Design review of a nanobody against a barstar domain-containing protein

The target is a barstar (barnase inhibitor) domain-containing protein from a Bacteroidales bacterium.

Target sequence: MIFEIRREILGCELQNYDKRKTRFVFIGPDLTDKHSLLKIISDELGFPDYFGFNWDALDECLRDLHWLTENYVVFVINEKNRILSKEPIGQKNVFFSCLNDASDFWDNINDALESRALLSDLVFDVYYVED

Starting nanobody, numbered sequentially rather than by an antibody scheme: QVQLQESGGGLVQPGGSLRLSCAASGRFPGRYTTSWFRQAPGKEREFVATAMWGFDFQFYADSVQGRFTVSRDNAKNTVYLQMNSLKPEDTAVYYCAIILMDNRGKYTYYWGQGTQVTVSS

Folding the sequences together gives this model.
């Protein structure tokens, strides 16, 4: 699910997650280029060695995640307008589309497939930190 | 009820340092965050810094990034704001706040009385 949240409130929300069952990915303005951003996400989420370091590969991996044992993936996006500062503005929008599309995919995983049982209980939450 | 007491404010020259303390007393239920805010004369109260409970992560306002550091002493139930390289623009009343979320998602702020910081050239 996608959330917009104030900095002083975020800690209340994150304390509700079991840290042993949750992968947190913190993204901030220190991630100035595409490769650095994709590297952090790949490392934090344990992407396979065949990860191609491009947006299509990110989209594919975020819809897979079968290698994770955790039940929760939580992205925290701080100062979204200042990330990828060395990249064209359109790259930033592609990144946000990847996150939002992944969240929608996992929110609907059991509805979008012809299944009689839950296919996954994975939760993919994205927090956009305001101000 | 939770009670908060800020201390450590004062008068300092530009480039100087101060360390603010926020001592919490009383009982506070469940999970919470502690944050620092400030209010300059004629301006709205603004966010300064927060430490995330159980995480090794902090947020800072742009205006204080790299100059201020938030820390905690759990044994004393006290949160600190180390302020370095102070500027006249940092002059304000500094407030400590505890933020709680209820089971309906409503946030409640508990405020201290504030401590004055004056940076004068």
């Amino acid at each position: 699910m996608i959330f917009e949240i104030r900095r002083e409130i975020l800690g209340c929300e994150l304390q509700n997650y079991d840290k042993r069952k949750t992968r947190f990915v913190f993204i901030g303005p220190d991630l100035t280029d595409k490769h650095s951003l994709l590297k952090i996400i790949s490392d934090e989420l344990g992407f396979p060695d065949y990860f191609g370091f491009n947006w299509d590969a990110l989209d594919e991996c975020l819809r897979d995640l079968h290698w994770l044992t955790e039940n929760y993936v939580v992205f925290v996006i701080n100062e979204k307008n200042r990330i990828l500062s060395k990249e064209p503005i359109g790259q930033k929008n592609v990144f946000f589309s990847c996150l939002n599309d992944a969240s929608d995919f996992w929110d609907n995983i059991n509805d979008a497939l012809e299944s009689r049982a839950l296919l996954s209980d994975l939760v993919f939450d994205v927090y956009y930190v305001e101000d | 009820q939770v009670q908060l007491q800020e201390s450590g404010g004062g008068l300092v020259q530009p480039g100087g340092s101060l360390r603010l303390s926020c001592a919490a007393s009383g009982r506070f239920p469940g999970r919470y965050t502690t944050s620092w805010f400030r209010q300059a004369p004629g301006k709205e109260r603004e966010f300064v810094a927060t430490a995330m409970w159980g995480f090794d992560f902090q947020f800072y306002a742009d205006s204080v990034q790299g100059r201020f550091t938030v820390s905690r002493d759990n044994a004393k139930n006290t949160v600190y704001l180390q302020m370095n390289s102070l500027k006249p623009e940092d002059t304000a009343v500094y407030y400590c706040a505890i933020i709680l979320m209820d089971n309906r998602g409503k946030y409640t702020y508990y405020w201290g009385q504030g401590t004055q910081v004056t940076v004068s050239s």

All structures and binding outcomes here are predictions, with no experimental measurements behind them.

Y32P+F57Y+F59Q is predicted to render the binder far less potent than the starting design, and no reliable pose emerges. In the starting complex, Y32 in CDR1 hydrogen-bonds through its backbone to target Q15, while in CDR2, F57 rests on target F26 and F59 on target R7, L10, N78 and V129. Proline constrains the backbone and glutamine gives up an aromatic face, so either could be responsible.

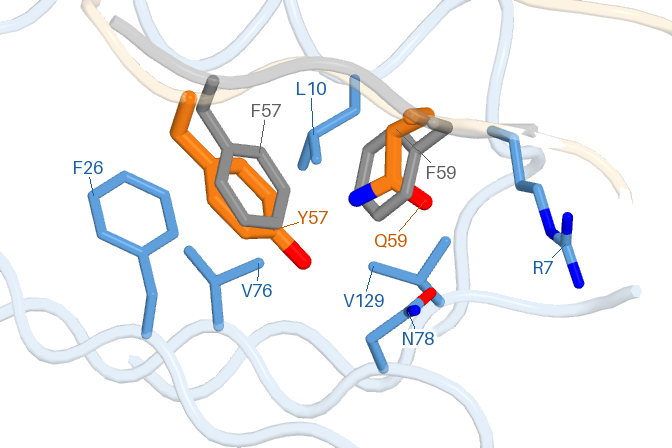
F59Q and F57Y near target R7, L10, F26, N78 and V129, with old side chains gray, new ones orange and target residues blue. In every panel, a dashed line is a polar contact in that particular model; the text goes by what most predictions agree on, which may be fewer bonds.

With R31G+Y32H+Y109W, the target is expected to find the binder a looser partner. Glycine abandons R31's packing on target Q15 and N16, although H32 still hydrogen-bonds to Q15. In CDR3, tryptophan lies against target E8 but lacks the hydrogen bond that Y109 made there. Binder T33 also loses its hold on target E8, G11 and C12.

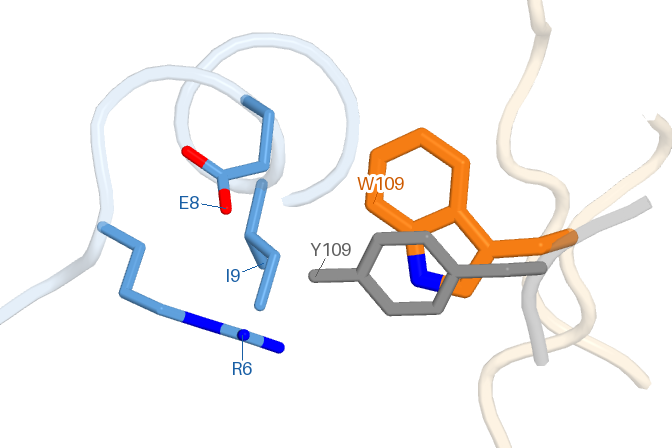
Y109W beside target R6, E8 and I9.

The model suggests that W53Y+I99W leaves affinity far lower, with no dependable pose. W53 in CDR2 has no consistent target contact in the incumbent, whereas I99 in CDR3 sits against target E8. A bulky indole at 99 may crowd that spot.

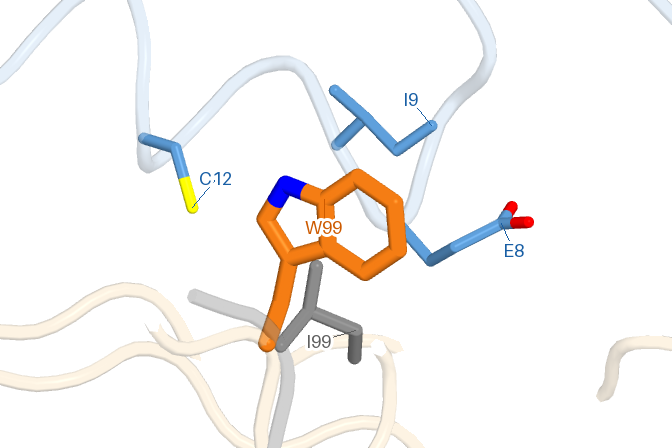
I99W, laid onto the earlier design's pose, near target E8, I9 and C12.

T33Q+G54R is a large predicted regression from the incumbent, and the binder cannot be placed with confidence. T33 in CDR1 hydrogen-bonds to the backbone of target E8 and fits against G11 and C12, where glutamine may be too long. G54 in CDR2 makes a backbone hydrogen bond to target K19, so arginine would bring positive charge near a lysine.

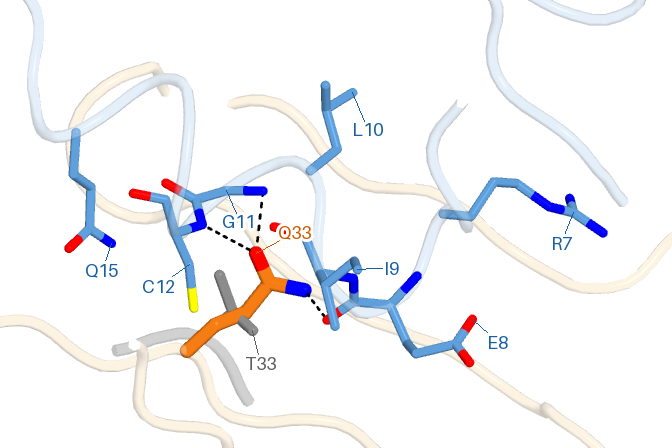
T33Q beside target E8, G11, C12 and Q15.

With M52I+F55L+Y107G in place, the binder is predicted to bind much worse, and its pose is uncertain. In CDR2, M52 covers target L10, G11 and L14, and F55 covers L14, F24 and F26. Y107 in CDR3 lies on target I9 and C12 and hydrogen-bonds to E13. Removing both rings plausibly sacrifices much of the buried surface.

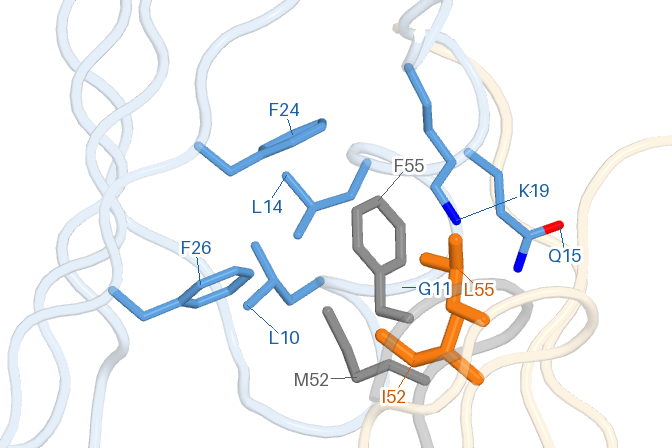
F55L and M52I, laid onto the earlier design's pose, near target L10, L14, F24 and F26.

R31P+F57Y renders the binder more potent in the prediction and becomes the incumbent. Proline shifts the packing of position 31 from target Q15 and N16 to C12 and Q15, and may steady CDR1. Tyrosine keeps the contact with target F26, which binder M52 now reaches too. F57Y was also in the first variant, so that loss more likely came from Y32P or F59Q.

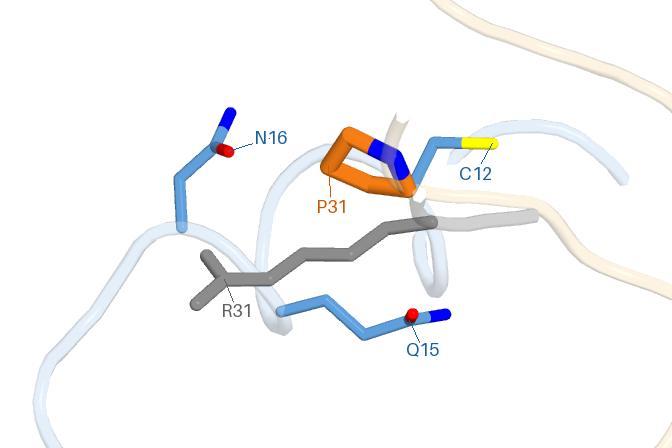
R31P beside target C12, Q15 and N16.

If Y57S+Y107F+Y109I is introduced, the modelled partnership becomes far looser, with no trustworthy pose. Serine removes the ring that meets target F26. The other replacements remove the hydroxyls of Y107, which hydrogen-bonds to target E13, and Y109, which hydrogen-bonds to target R6 and E8. Greasy side chains probably serve these charged neighbours poorly.

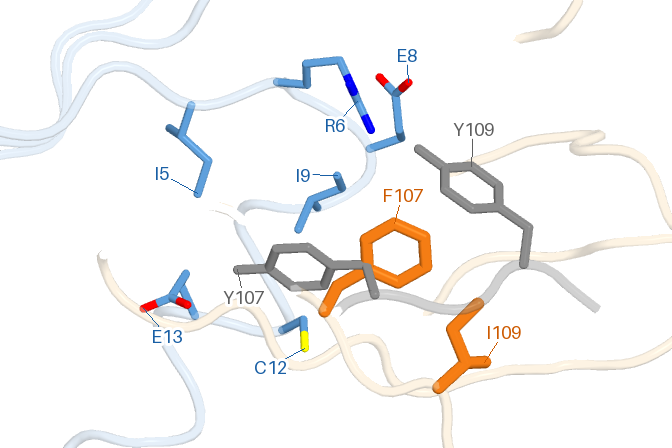
Y107F and Y109I near target R6, E8, I9 and E13.

The model puts affinity far lower with Y32M+I99Y and settles on no convincing pose. Y32 binds target Q15 through its backbone, which methionine could in principle preserve. Suspicion falls more on the tyrosine replacing I99 against target E8, since this is another loss with an aromatic there, though neither was tried alone.

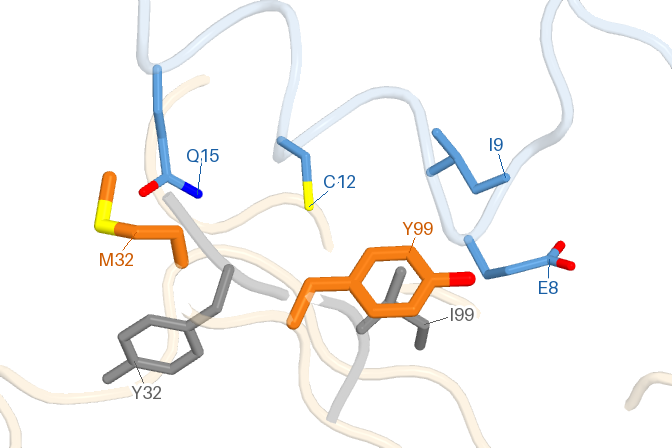
I99Y and Y32M, laid onto the earlier design's pose, near target E8, I9, C12 and Q15.

S35N+Y57N+M101L brings essentially no predicted change, and the incumbent stays. In CDR1, asparagine packs against target E8, which S35 only grazed. N57 still meets target F26, so a ring appears dispensable there, and L101 in CDR3 keeps the contact with target C12. Binder M52 loses target L14 and F26, and binder Y109 stops packing on E8, so gains and losses may cancel.

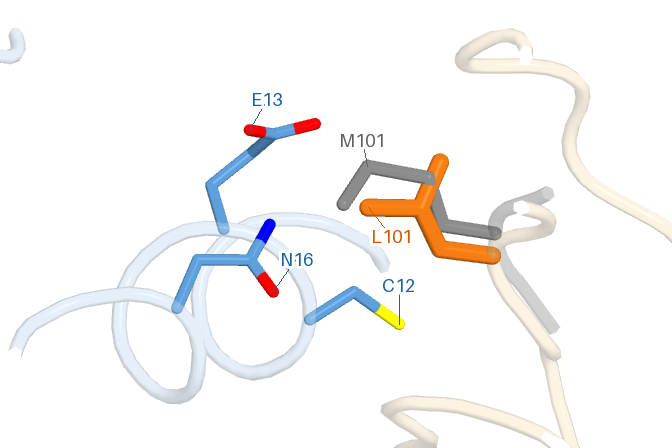
M101L beside target C12, E13 and N16.

Carrying P31H+S35Q+M101R, the binder is expected to bind far worse, and no credible pose is found. The incumbent's P31 fits against target C12 and Q15, S35 skims E8, and M101 touches C12. Each replacement is larger, so crowding is possible. Any attraction between arginine and nearby target E13 does not rescue the combination.

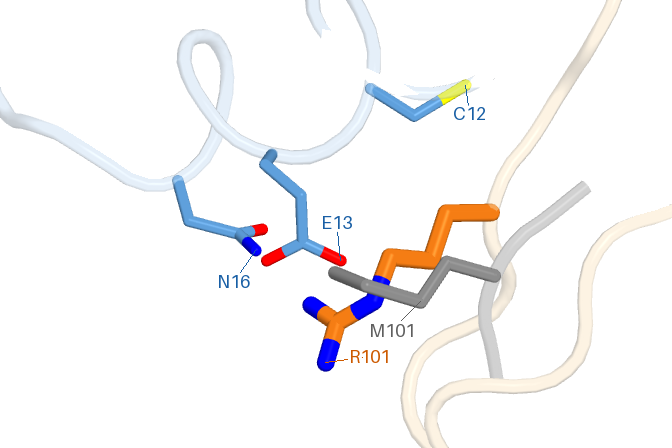
M101R beside target C12, E13 and N16.

G54I+Y57D makes the binder much less potent in the model and leaves its placement unresolved. Isoleucine adds branched, nonpolar bulk where the G54 backbone bonds to target K19. Aspartate puts a charge where Y57 lay on target F26, which may cost more than neutral asparagine did.

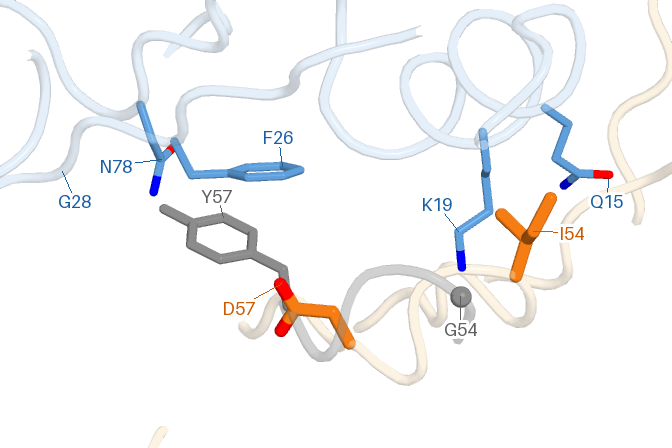
G54I and Y57D near target Q15, K19, F26 and N78.

Given Y57W+Y109I, the target is predicted to find a far looser partner, again without a reliable pose. Tryptophan may be too large for Y57's place on target F26. Isoleucine cannot reproduce the hydrogen bonds from Y109 to target R6 and E8, and its presence in an earlier large loss makes it a suspect.

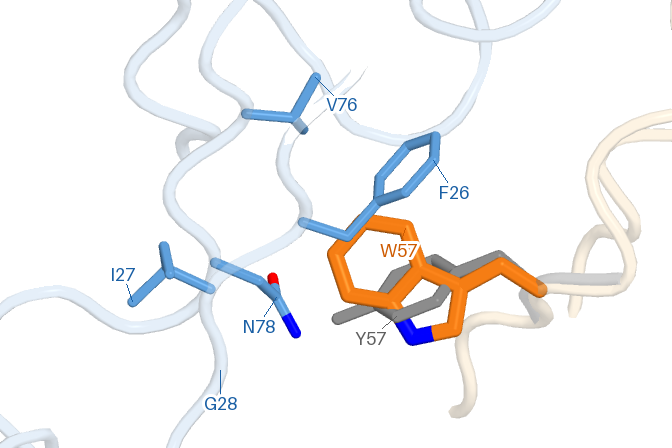
Y57W near target F26, V76 and N78.

The model suggests that T33N+M101Q raises affinity, and this variant takes over as incumbent. Glutamine keeps methionine's contact with target C12 and adds hydrogen bonds to E13 and N16, a good use of an amide beside polar helix residues. N33 stays on target G11 and bonds to Q15, giving up threonine's contacts with E8 and C12. Binder I99 gains target C12, while binder P31 and Y32 lose their contacts.

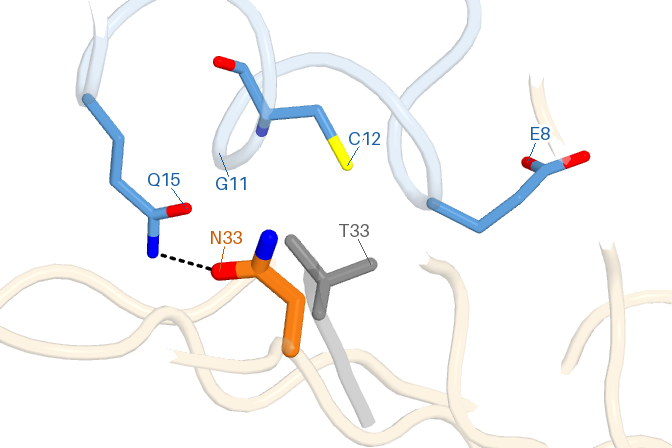
T33N beside target E8, G11, C12 and Q15.

I99V is a predicted improvement on the incumbent and is carried forward. Isoleucine had come to touch only target C12, whereas valine meets both E8 and C12, although binder framework residue F47 loses E8. This lone replacement suggests that a smaller side chain seats better here, consistent with the losses that included tryptophan and tyrosine.

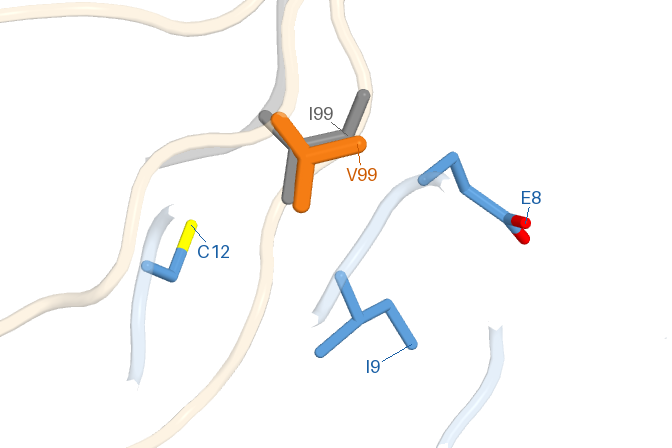
I99V beside target E8, I9 and C12.

With F59Y+Y109N in place, predicted binding is much worse and the pose is indeterminate. The added hydroxyl may not fit where F59 nestles among target R7, L10, N78 and V129. Asparagine is polar but probably too short to replace Y109's bonds to target R6 and E8.

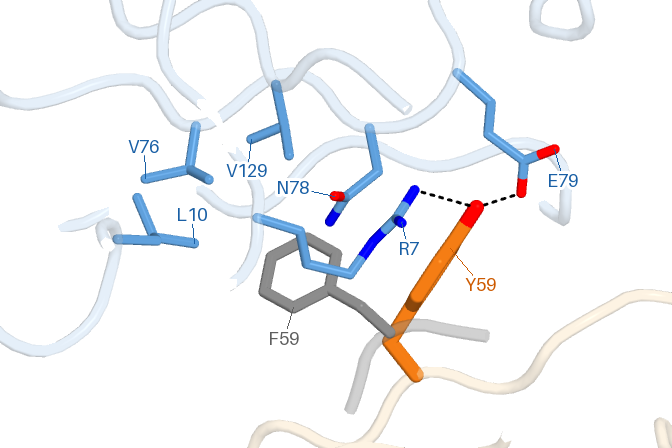
F59Y near target R7, L10, N78 and V129.

M52L+W53K+G54D is computed to make the binder more potent and becomes the incumbent. Aspartate replaces the G54 backbone bond with packing and a salt bridge to target K19, a charge match that arginine and isoleucine could not offer. L52 keeps target L10 and F26 but releases G11 and L14. K53 packs on target Q15, where W53 had acquired a backbone bond, and binder P31 and Y32 recover their contacts. The salt bridge is an appealing explanation, but it is not isolated.

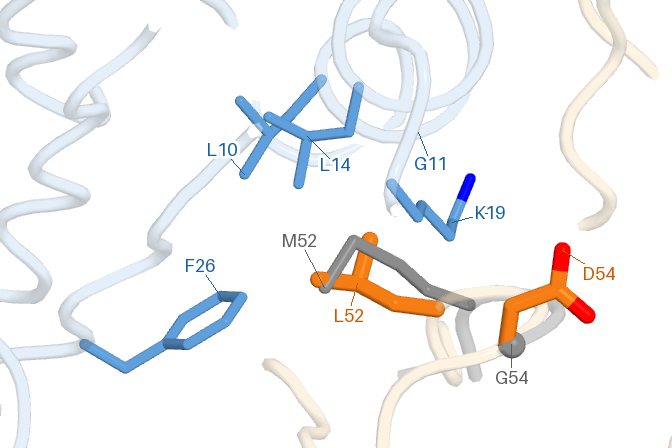
M52L and G54D near target L10, L14, K19 and F26.

If Y32R+Q101D is engineered in, the target is expected to hold the binder more loosely. R32 loses the backbone bond to target Q15. D101 forfeits glutamine's contacts with target C12, E13 and N16 and sets a negative charge near E13, probably a repulsive one. Binder T50 gains target R7, but binder P31 slips off C12 and N33 loses a regained bond to the E8 backbone.

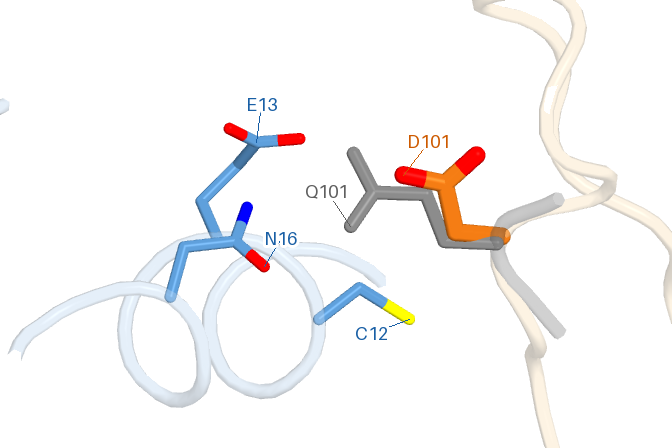
Q101D beside target C12, E13 and N16.

The model suggests that F28I+T34M+L100I leaves affinity higher, and these replacements are kept. Positions 28 and 34 in CDR1 and 100 in CDR3 make no lasting target contact before or after, and the only gain is binder N33 packing on target E8. The contacts hardly explain the result, though better loop support is possible.

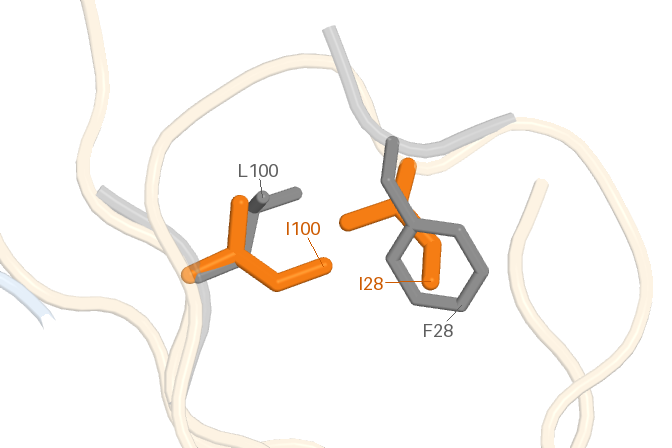
F28I and L100I, with no target residue close enough to be drawn.

This last variant is the best overall, with a confidently modelled interface and far better predicted binding than the start. It carries F28I+R31P+T33N+T34M+M52L+W53K+G54D+F57Y+I99V+L100I+M101Q.

Final sequence: QVQLQESGGGLVQPGGSLRLSCAASGRIPGPYNMSWFRQAPGKEREFVATALKDFDYQFYADSVQGRFTVSRDNAKNTVYLQMNSLKPEDTAVYYCAIVIQDNRGKYTYYWGQGTQVTVSS

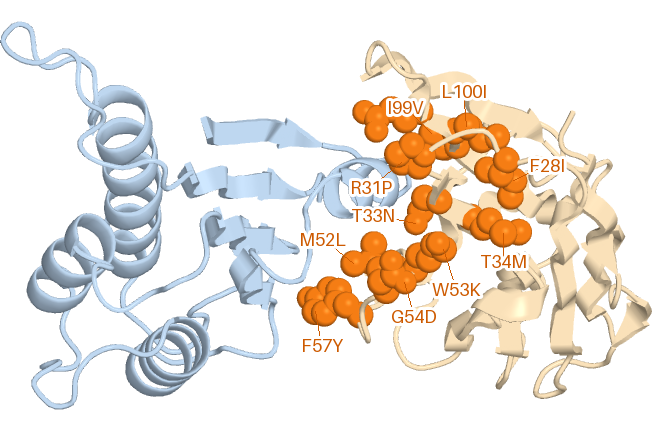
The whole final complex, with the target pale blue, the binder pale orange and side chains that differ from the start as orange spheres.

The predictions favor a binder that covers the target's hydrophobic patch with CDR2: L52 on L10 and F26, F55 on L14, F24 and F26, and F59 among R7, L10, N78 and V129. Binder Y57 adds packing on target F26 and a hydrogen bond to N78. Aspartate at 54 is favored beside target K19, though the final model shows packing there without the salt bridge. The framework contributes F37 and F47 on target E8, the Y60 backbone on R7, and D62 paired with R82 despite nearby E79.

Along target E8 to N16, the predictions favor compact binder residues for close fit, namely P31, N33 and V99, with the Y32 backbone bonded to Q15. They also favor neutral hydrogen-bonding side chains: Q101 for target E13 and N16, Y107 for E13 and Y109 for E8. They argue against aromatics at binder position 99, either charge at 101, arginine or isoleucine at 54, and replacing F59 or the tyrosines at 32, 107 and 109. Those warnings all come from combined replacements, so the blame on any one position remains an inference.